Target: acyl carrier protein from Actinomycetes.

Target sequence: MSPSEILTHLTAILVRVAEVDSAAVTADKSFVEDLDVDSLVLVEAVVVAEDEFGVRISDDDMEHISTVGELVGHIERASSSAAGETGPAEAAGVGAGSAGQA

Starting antibody Fv, numbered sequentially along each chain: VH: EVQLVESGGGLVQPGGSLRLSCAASGFDLSERGMNWVRQAPGKGLEWVSYIAKSRDVAYYADSVKGRFTISRDNAKNSLYLQMNSLRAEDTAVYYCARLRYFVPPEPNPDDFDYWGQGTLVTVSS VL: DIVMTQSPLSLPVTPGEPASISCRSSQSVGVNNDVDYLDWYLQKPGQSPQLLIYLASNRASGVPDRFSGSGSGTDFTLKISRVEAEDVGVYYCMQSLGRITFGQGTRLEIK

Folding the sequences together gives this model.
């Protein structure tokens, strides 16, 4: 999955979970400072992203992620690693814009 | 093969409680987010609740918030819906569902939707 | 919530003829004109729903190529090029951009 595709789907997750304007979401934006996403809501969005992309995003990983582009990069790397060896058994929940409600 | 089997439906009076179960086989429930969807008799589909595969993140439709609780027991490979303060409008067939990945990986049997056969809940005096 | 409106609600079709079902959303279900979070389901009599089309136009595995989906933004169409007896049931569109909502359903019948 390309970074552009990941950004599109991550944007949909942020719209659903954090009520962010989709037009405001670009790779250079900070979740807290630019998008006004509080830390608790960000944790929820990350959990939804783990399910939707079939990846793992640990608390340690999140210490190094403050911008949308940084999270996109992590998802890209984690997706490549999962697809290479363990297969895509990781469940995504409902698709982007799934049943989750923030 | 993947199977989801709901149980625990029945007749209950308004204000009562009921606990639905969904037994999963053919996959590890701990690896997937799960949903409940309901269908009132002769009506369309309504999403009810979602629970993530990890951490205790769960979401609910506004019509059931505060009354219903979704949960999982990964050791039993089972999903649950605790329904309290039931109303006549909660009468429906309740499905548990494992929905496809958001963006499926390359062709893979695990990227299908799977739905149970449903269990009927009737809320009536 | 995003309201999904289907038409027609009842669709009698002669076997072998085409069928078309419309779905309109109260607001766009697309992101950045890139992906439309719109799926189509079929519920055959006495069965659970089954996925036909995901993300507006992609056929789910095992779905015959006589089914196709199109549209973007707020307007979507499911087409069946030649209706067969096994296609009888209720068709739902579903959006997943926001909190999941379904259309009211379109009952397809053989006349």
């Amino acid at each position: 999955m390309s970074p552009s595709e990941i950004l599109t789907h991550l944007t949909a997750i942020l719209v659903r979970v954090a009520e962010v304007d989709s037009a405001a979401v670009t790779a250079d934006k900070s979740f807290v400072e630019d998008l006004d996403v509080d830390s608790l809501v960000l944790v929820e969005a990350v959990v939804v992203a783990e399910d939707e992309f079939g990846v793992r995003i640990s608390d340690d990983d999140m210490e190094h992620i403050s911008t949308v582009g940084e999270l996109v990069g992590h998802i890209e790397r984690a997706s490549s690693s999962a697809a290479g060896e363990t297969g895509p058994a990781e469940a995504a929940g409902v698709g982007a814009g799934s049943a989750g409600q923030a | 093969e993947v199977q989801l089997v709901e149980s625990g439906g029945g007749l209950v009076q308004p204000g009562g409680s009921l606990r639905l179960s969904c037994a999963a086989s053919g996959f590890d429930l701990s690896e997937r987010g799960m949903n409940w969807v309901r269908q009132a008799p002769g009506k369309g589909l309504e999403w009810v609740s979602y629970i993530a595969k990890s951490r205790d993140v769960a979401y609910y439709a506004d019509s059931v918030k505060g009354r219903f609780t979704i949960s999982r027991d990964n050791a039993k490979n089972s999903l649950y819906l605790q329904m309290n303060s039931l109303r006549a409008e909660d009468t429906a067939v309740y499905y548990c569902a494992r929905l496809r990945y958001f963006v499926p990986p390359e062709p893979n049997p695990d990227d299908f939707d799977y739905w149970g056969q449903g269990t009927l809940v009737t809320v009536s005096s | 919530d995003i309201v999904m409106t289907q038409s027609p609600l009842s669709l009698p079709v002669t076997p072998g003829e085409p069928a078309s079902i419309s779905c309109r959303s109260s607001q766009s279900v697309g992101v950045n004109n890139d992906v439309d979070y719109l799926d189509w389901y079929l519920q055959k009599p006495g069965q659970s729903p089954q996925l036909l089309i995901y993300l507006a136009s992609n056929r789910a595995s095992g779905v015959p190529d006589r089914f196709s989906g199109s549209g973007s933004g707020t307007d979507f169409t499911l087409k069946i090029s030649r209706v067969e007896a096994e296609d009888v049931g209720v068709y739902y569109c579903m959006q997943s951009l926001g909190r999941i909502t379904f259309g009211q359903g379109t009952r397809l019948e053989i006349k």

All structures and effects described here were predicted by computation and judged at the binding interface, not measured.

## Design 1

Substituting N to P at VH position 35 and Y to F at VL position 37 was expected to reduce affinity. VL Y37, in CDR-L1, had hydrogen-bonded to target H9 and packed against H9 and A12. Phenylalanine, lacking the hydroxyl, lay against target T8 and A12 in a different pose. VH 35 made no steady contact, but proline may have disturbed its backbone.

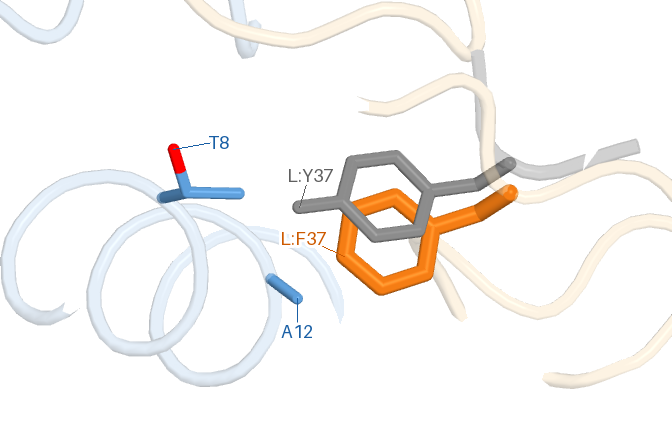
VL Y to F at position 37 near target T8 and A12, with the old binder overlaid on the new pose (old side chain gray, new orange, target blue). Each close-up shows one of several predicted models, with close polar atoms joined by dashes; the description keeps to bonds found in a majority of the models.

## Design 2

R to K at VH position 32, with L to T at VL position 97, was also expected to reduce affinity. VH R32 had rested against target A91, and VL L97 against target A12. The new complex could not be placed with confidence, so contacts could not explain the result.

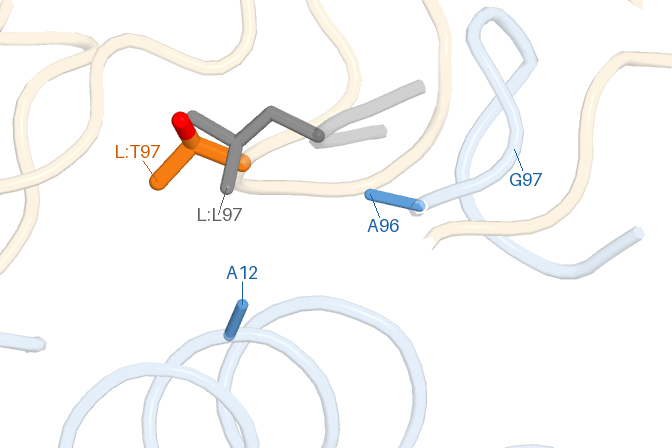
VL L to T at position 97, with target A12, A96 and G97.

## Design 3

VH substitutions S to R at position 54 and P to D at position 109 were expected to enhance affinity, and both entered the parent sequence. In CDR-H2, VH S54 had only grazed target V47 and E50. Arginine formed salt bridges with target E50 and D59 and a hydrogen bond to the I57 backbone. A long cationic side chain plausibly suited this acidic patch. VH 109 made no steady contact, although its contribution was not tested separately.

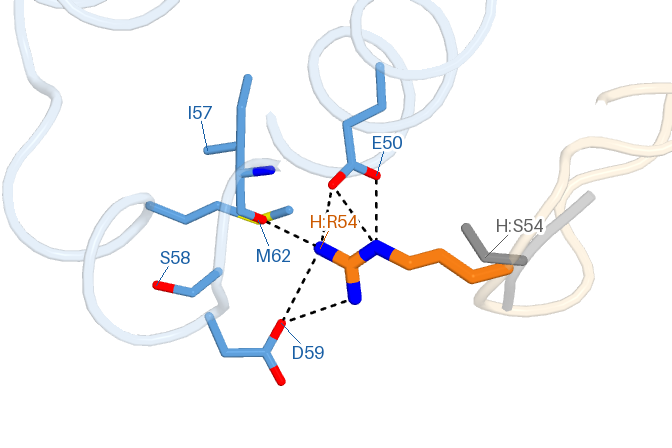
VH S to R at position 54, with target E50, I57 and D59.

## Design 4

K to S at VH position 53 and Y to P at VH position 101 were together expected to enhance affinity greatly, and this became the parent sequence. VH K53 had packed on target E50 and D51 and hydrogen-bonded to the V55 backbone. Serine kept the position's backbone bond to target D51 and added one from its hydroxyl. VH Y101 had spread across target D51 to G54, whereas proline touched only E52.

As the pose shifted, VH F102 gained a backbone hydrogen bond to target E52, and VH Y59 reached target V17. The smaller residues may have let the loops seat better, outweighing the loss of VH Y50's bond to target D51 and VH R54's bridge to target D59.

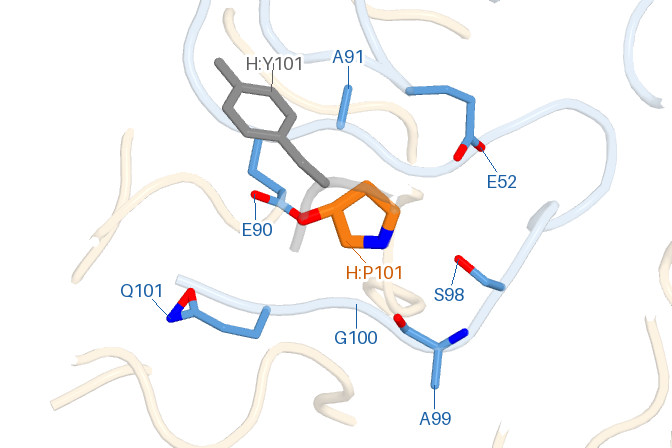
VH Y to P at position 101, with target E52, E90, A91 and S98 to Q101.

## Design 5

Reduced affinity was expected from R to K at VH position 100 with Y to L at VL position 37. VL Y37 had hydrogen-bonded to target H9 and the T8 backbone, while leucine scarcely reached H9 and A12. VH 100 lost only a marginal contact, but neighbouring VH P101 and F102 lost interactions with target E52. Either substitution could have unsettled CDR-H3.

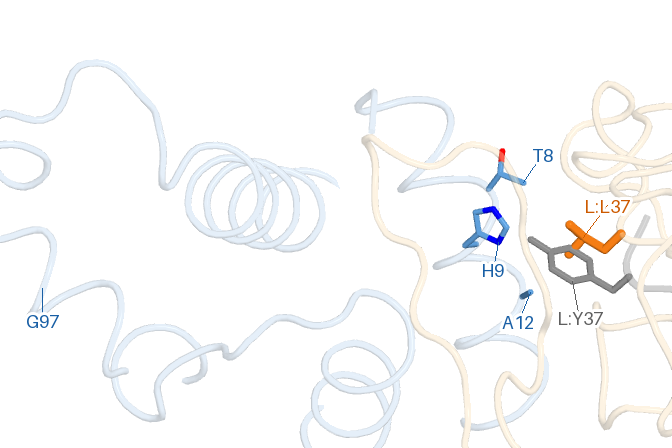
VL Y to L at position 37, with target T8, H9 and A12.

## Design 6

Substituting R to G at VH position 100 and F to G at VH position 102 was expected to reduce affinity. VH F102 had packed among target H9, I13, E52 and F53, with its backbone bonded to E52. Glycine held none of these contacts. Losing the ring from this partly hydrophobic site was the likely cost, though the paired glycines may also have loosened the loop.

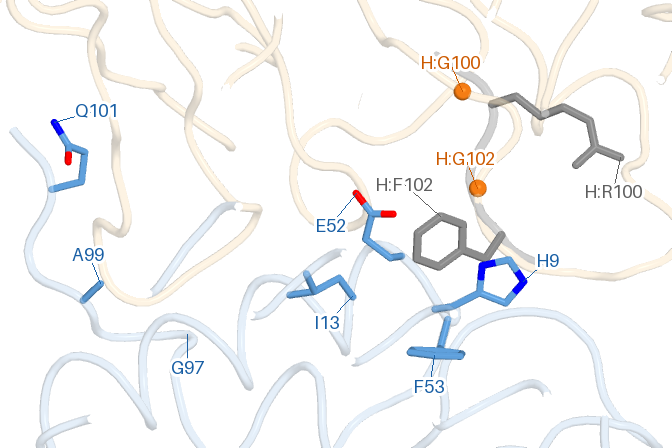
VH F to G at position 102 and R to G at position 100, with target H9, I13, E52 and F53.

## Design 7

In VL, Y to D at position 37 and L to R at position 97 were expected to reduce affinity sharply. Aspartate still hydrogen-bonded to target H9 but lost the tyrosine's packing and its bond to the T8 backbone. Arginine left target A12 and V15, where leucine had packed, for T8. VH Y59 also lost its bond to target E44. Charged groups seemed poorly matched to this largely nonpolar helix face.

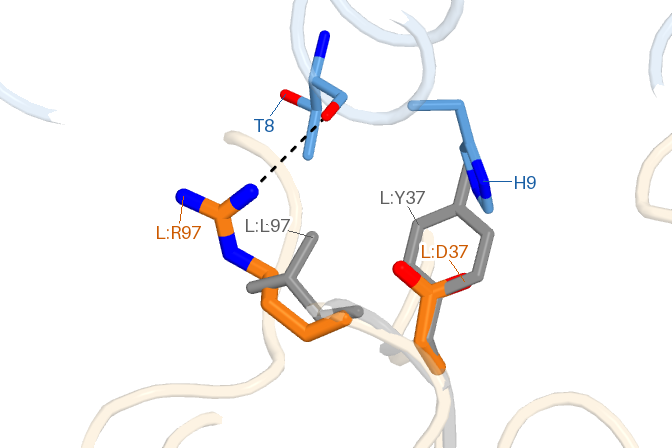
VL Y to D at position 37 and L to R at position 97 near target T8 and H9, with the old binder overlaid on the new pose.

## Design 8

VH substitutions V to Y at position 103 and D to P at position 111 were expected to leave affinity about the same, so the parent sequence stayed. Like valine, tyrosine packed on target M1 and F53 and kept the backbone hydrogen bond with E52, suggesting room for a larger side chain. VH 111 gave up only a faint contact with target Q101.

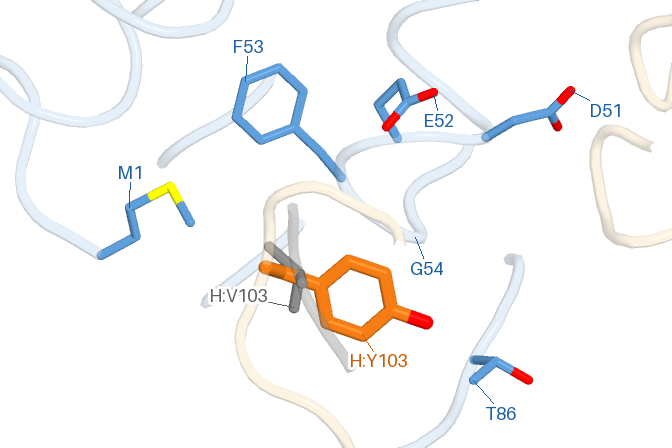
VH V to Y at position 103, with target M1, E52 and F53.

## Design 9

A large reduction in affinity was expected from S to F at VH position 53 with V to T at VL position 35. Phenylalanine kept the backbone bond to target D51 but replaced the hydroxyl's hydrogen bond with ring packing, probably a poor trade beside a carboxylate. VL V35 had packed on target T8 and H9, whereas the more polar threonine only brushed T8. Both changes may have contributed.

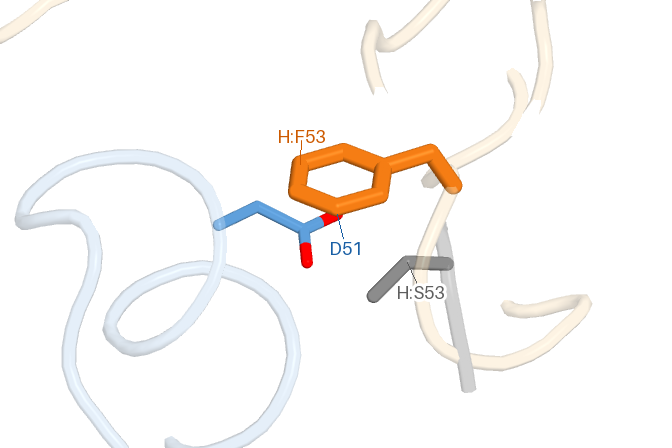
VH S to F at position 53, with target D51.

## Design 10

P to G at VH position 104 and F to Y at VH position 112 were expected to make little difference to affinity and were not carried forward. Neither CDR-H3 position contacted the target steadily before or after. VH Y50 regained its hydrogen bond to target D51, without evident benefit.

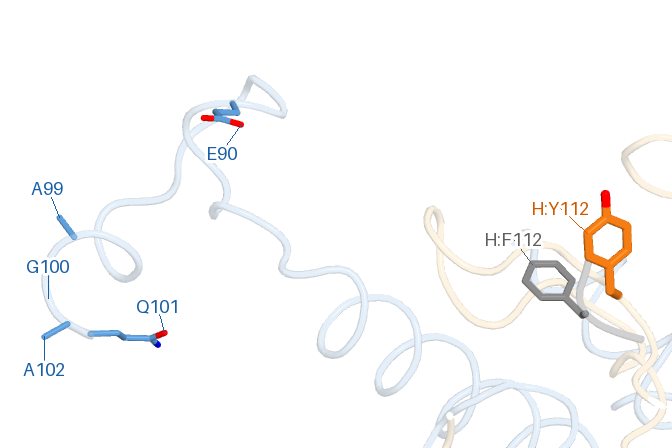
VH F to Y at position 112, with target E90 and A99 to A102.

## Design 11

Combining V to P at VH position 103 with Y to M at VL position 37 was expected to reduce affinity. Proline, which has no amide hydrogen, lost the backbone bond with target E52 and the packing on F53, keeping only M1. Methionine touched target A12 but lacked the tyrosine's interactions with T8 and H9. New contacts from VH S30 to target R56 and from VH R54 to target D59 apparently did not compensate.

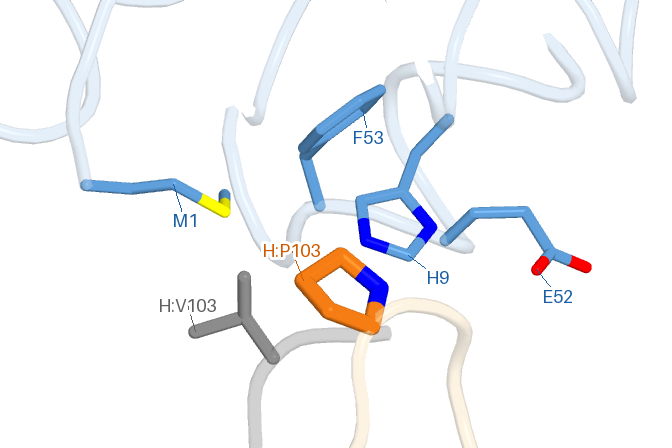
VH V to P at position 103 near target M1, E52 and F53, with the old binder overlaid on the new pose.

## Design 12

No clear change in affinity was expected from N to Y at VH position 35 with P to K at VH position 101, and the parent sequence was kept. Tyrosine came marginally within reach of target R16 and E52. Lysine traded proline's packing on target E52 for glancing contacts with D51, E52 and G54, forming no salt bridge despite the nearby acids.

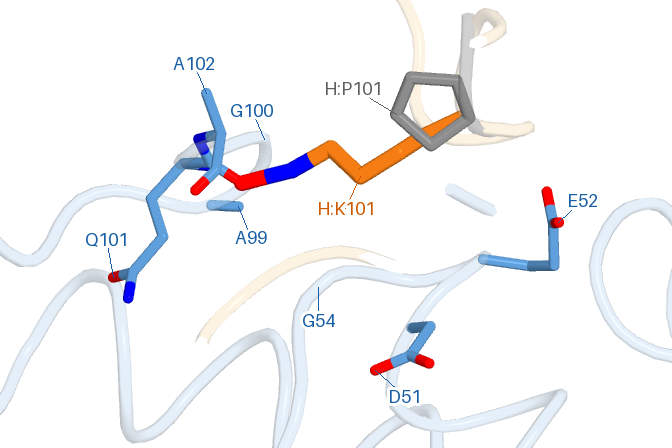
VH P to K at position 101, with target D51, E52 and G54.

## Design 13

G to W at VH position 33 and N to R at VL position 32 were expected to reduce affinity greatly. Both original residues had made only slight contact. Tryptophan packed on target R16 and V48, while arginine hydrogen-bonded to target S4 and T8. However, VH S53 lost its backbone bond to target D51, and VH R55 lost target V43 and D59. The added bulk probably pushed CDR-H2 out of place.

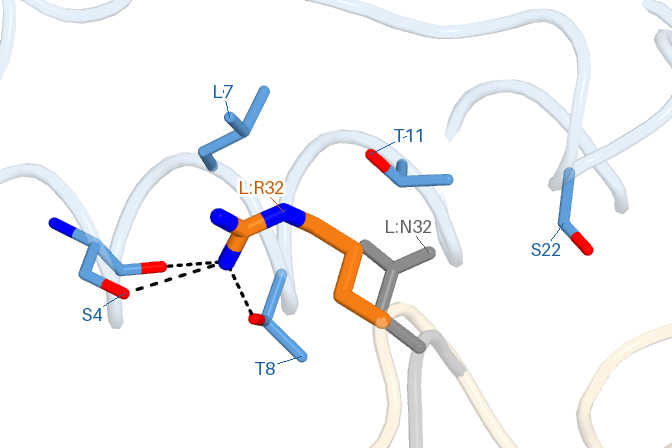
VL N to R at position 32, with target S4, L7 and T8.

## Design 14

With E to V at VH position 31 and R to I at VH position 55, affinity was expected to hold steady, and neither was kept. VH 31 remained on the fringe of target D51 and R56. Isoleucine lost the arginine's packing on target V43 and V47 and its salt bridge to D59. VH R54 then bridged to target D59, which may have offset the loss.

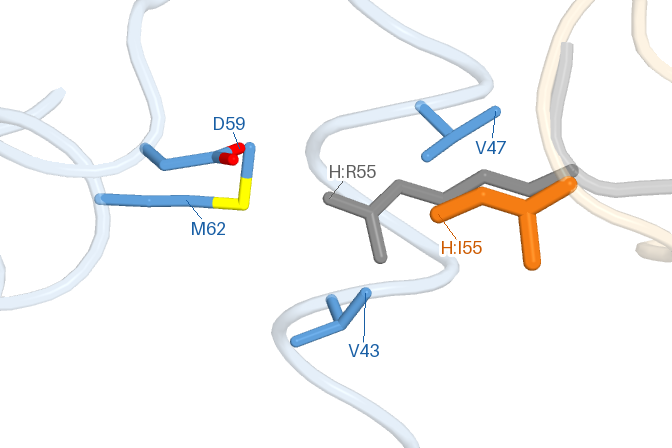
VH R to I at position 55, with target V43, V47 and D59.

## Design 15

Substituting F to N at VH position 112 and L to Y at VL position 97 was expected to have little effect on affinity, leaving the parent sequence in place. VH 112 again made no steady contact. Tyrosine kept leucine's packing on target V15 but lost A12, which VL V31 picked up, so this nonpolar patch stayed covered.

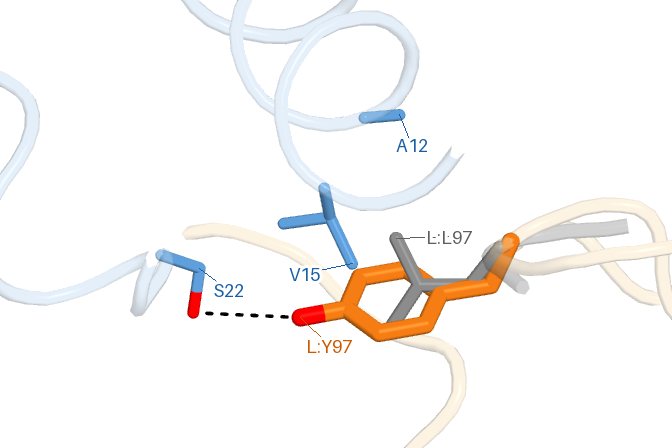
VL L to Y at position 97, with target A12 and V15.

## Design 16

D to E at VH position 111, with Y to N at VL position 37, was expected to reduce affinity substantially. VH 111 lost only its slight touch on target Q101. Asparagine hydrogen-bonded to target H9 but lacked the tyrosine's packing and its bond to the T8 backbone. VL V35, VL L97 and VH Y59 also lost contacts. As with aspartate, a bond to target H9 seemed insufficient without the ring.

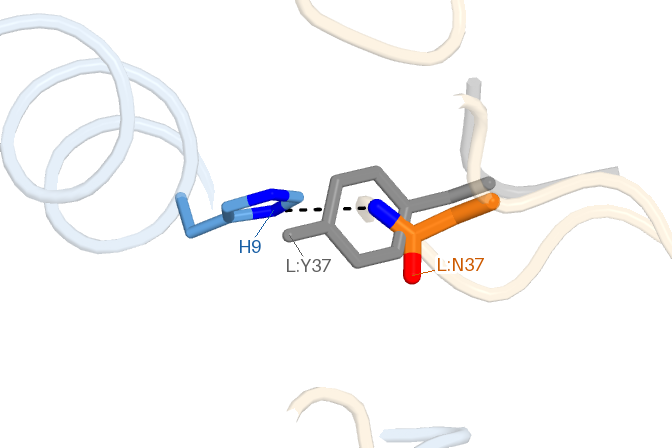
VL Y to N at position 37 near target H9, with the old binder overlaid on the new pose.

## Design 17

VL substitutions D to L at position 34 and Y to F at position 37 were expected to leave affinity essentially unchanged and were not adopted. Leucine packed on target E5 and T8, where aspartate had barely reached T8. Phenylalanine lost the tyrosine's hydrogen bonds but packed on target T8, H9 and A12. The ring may therefore matter more than the hydroxyl, although the leucine could have masked a cost.

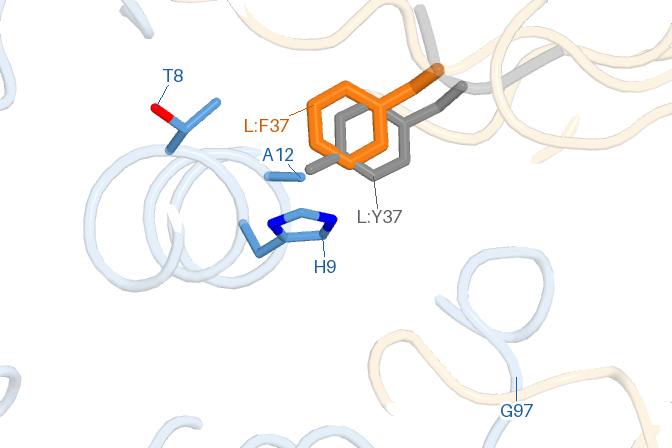
VL Y to F at position 37, with target T8, H9 and A12.

## Final design

Design 4 was the best overall, with a confidently predicted interface and much higher expected affinity than the start. It carried four VH substitutions: K to S at position 53, S to R at position 54, Y to P at position 101 and P to D at position 109.

Final sequence: VH: EVQLVESGGGLVQPGGSLRLSCAASGFDLSERGMNWVRQAPGKGLEWVSYIASRRDVAYYADSVKGRFTISRDNAKNSLYLQMNSLRAEDTAVYYCARLRPFVPPEPNDDDFDYWGQGTLVTVSS VL: DIVMTQSPLSLPVTPGEPASISCRSSQSVGVNNDVDYLDWYLQKPGQSPQLLIYLASNRASGVPDRFSGSGSGTDFTLKISRVEAEDVGVYYCMQSLGRITFGQGTRLEIK

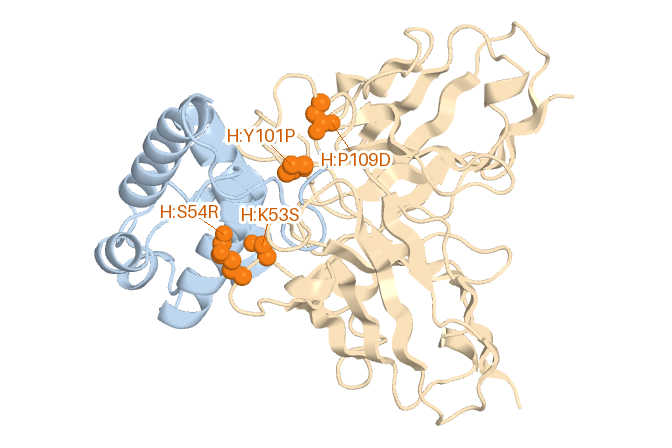
The final complex, with the target pale blue, the binder pale orange and side chains that differ from the start as orange spheres.

## What the predictions favored

On the helix bearing target T8, H9, A12 and V15, the predictions favored an aromatic ring at VL 37, preferably tyrosine, flanked by valine at VL 35 and leucine or tyrosine at VL 97. Every design with a nonaromatic residue at VL 37 fared worse, the short polar ones most of all. In CDR-H3, they favored phenylalanine at VH 102 against target H9, I13 and F53, and valine or tyrosine at VH 103, with both backbones bonded to target E52.

On the acidic side, they favored a small hydrogen-bond donor at VH 53 for target D51 and an arginine at VH 54 or 55 to reach target D59. In the final design VH R55 made that bridge, while VH R54 sat near the like-charged target R56. VH V57 and Y59 completed the interface at target V17, E44 and V47.

Because substitutions came in pairs, these preferences remained inferences. The predictions argued against glycine at VH 102, proline at VH 103, charge at VL 37 or 97, and added bulk at VH 33, VH 53 or VL 32, where new contacts could come at the expense of established ones.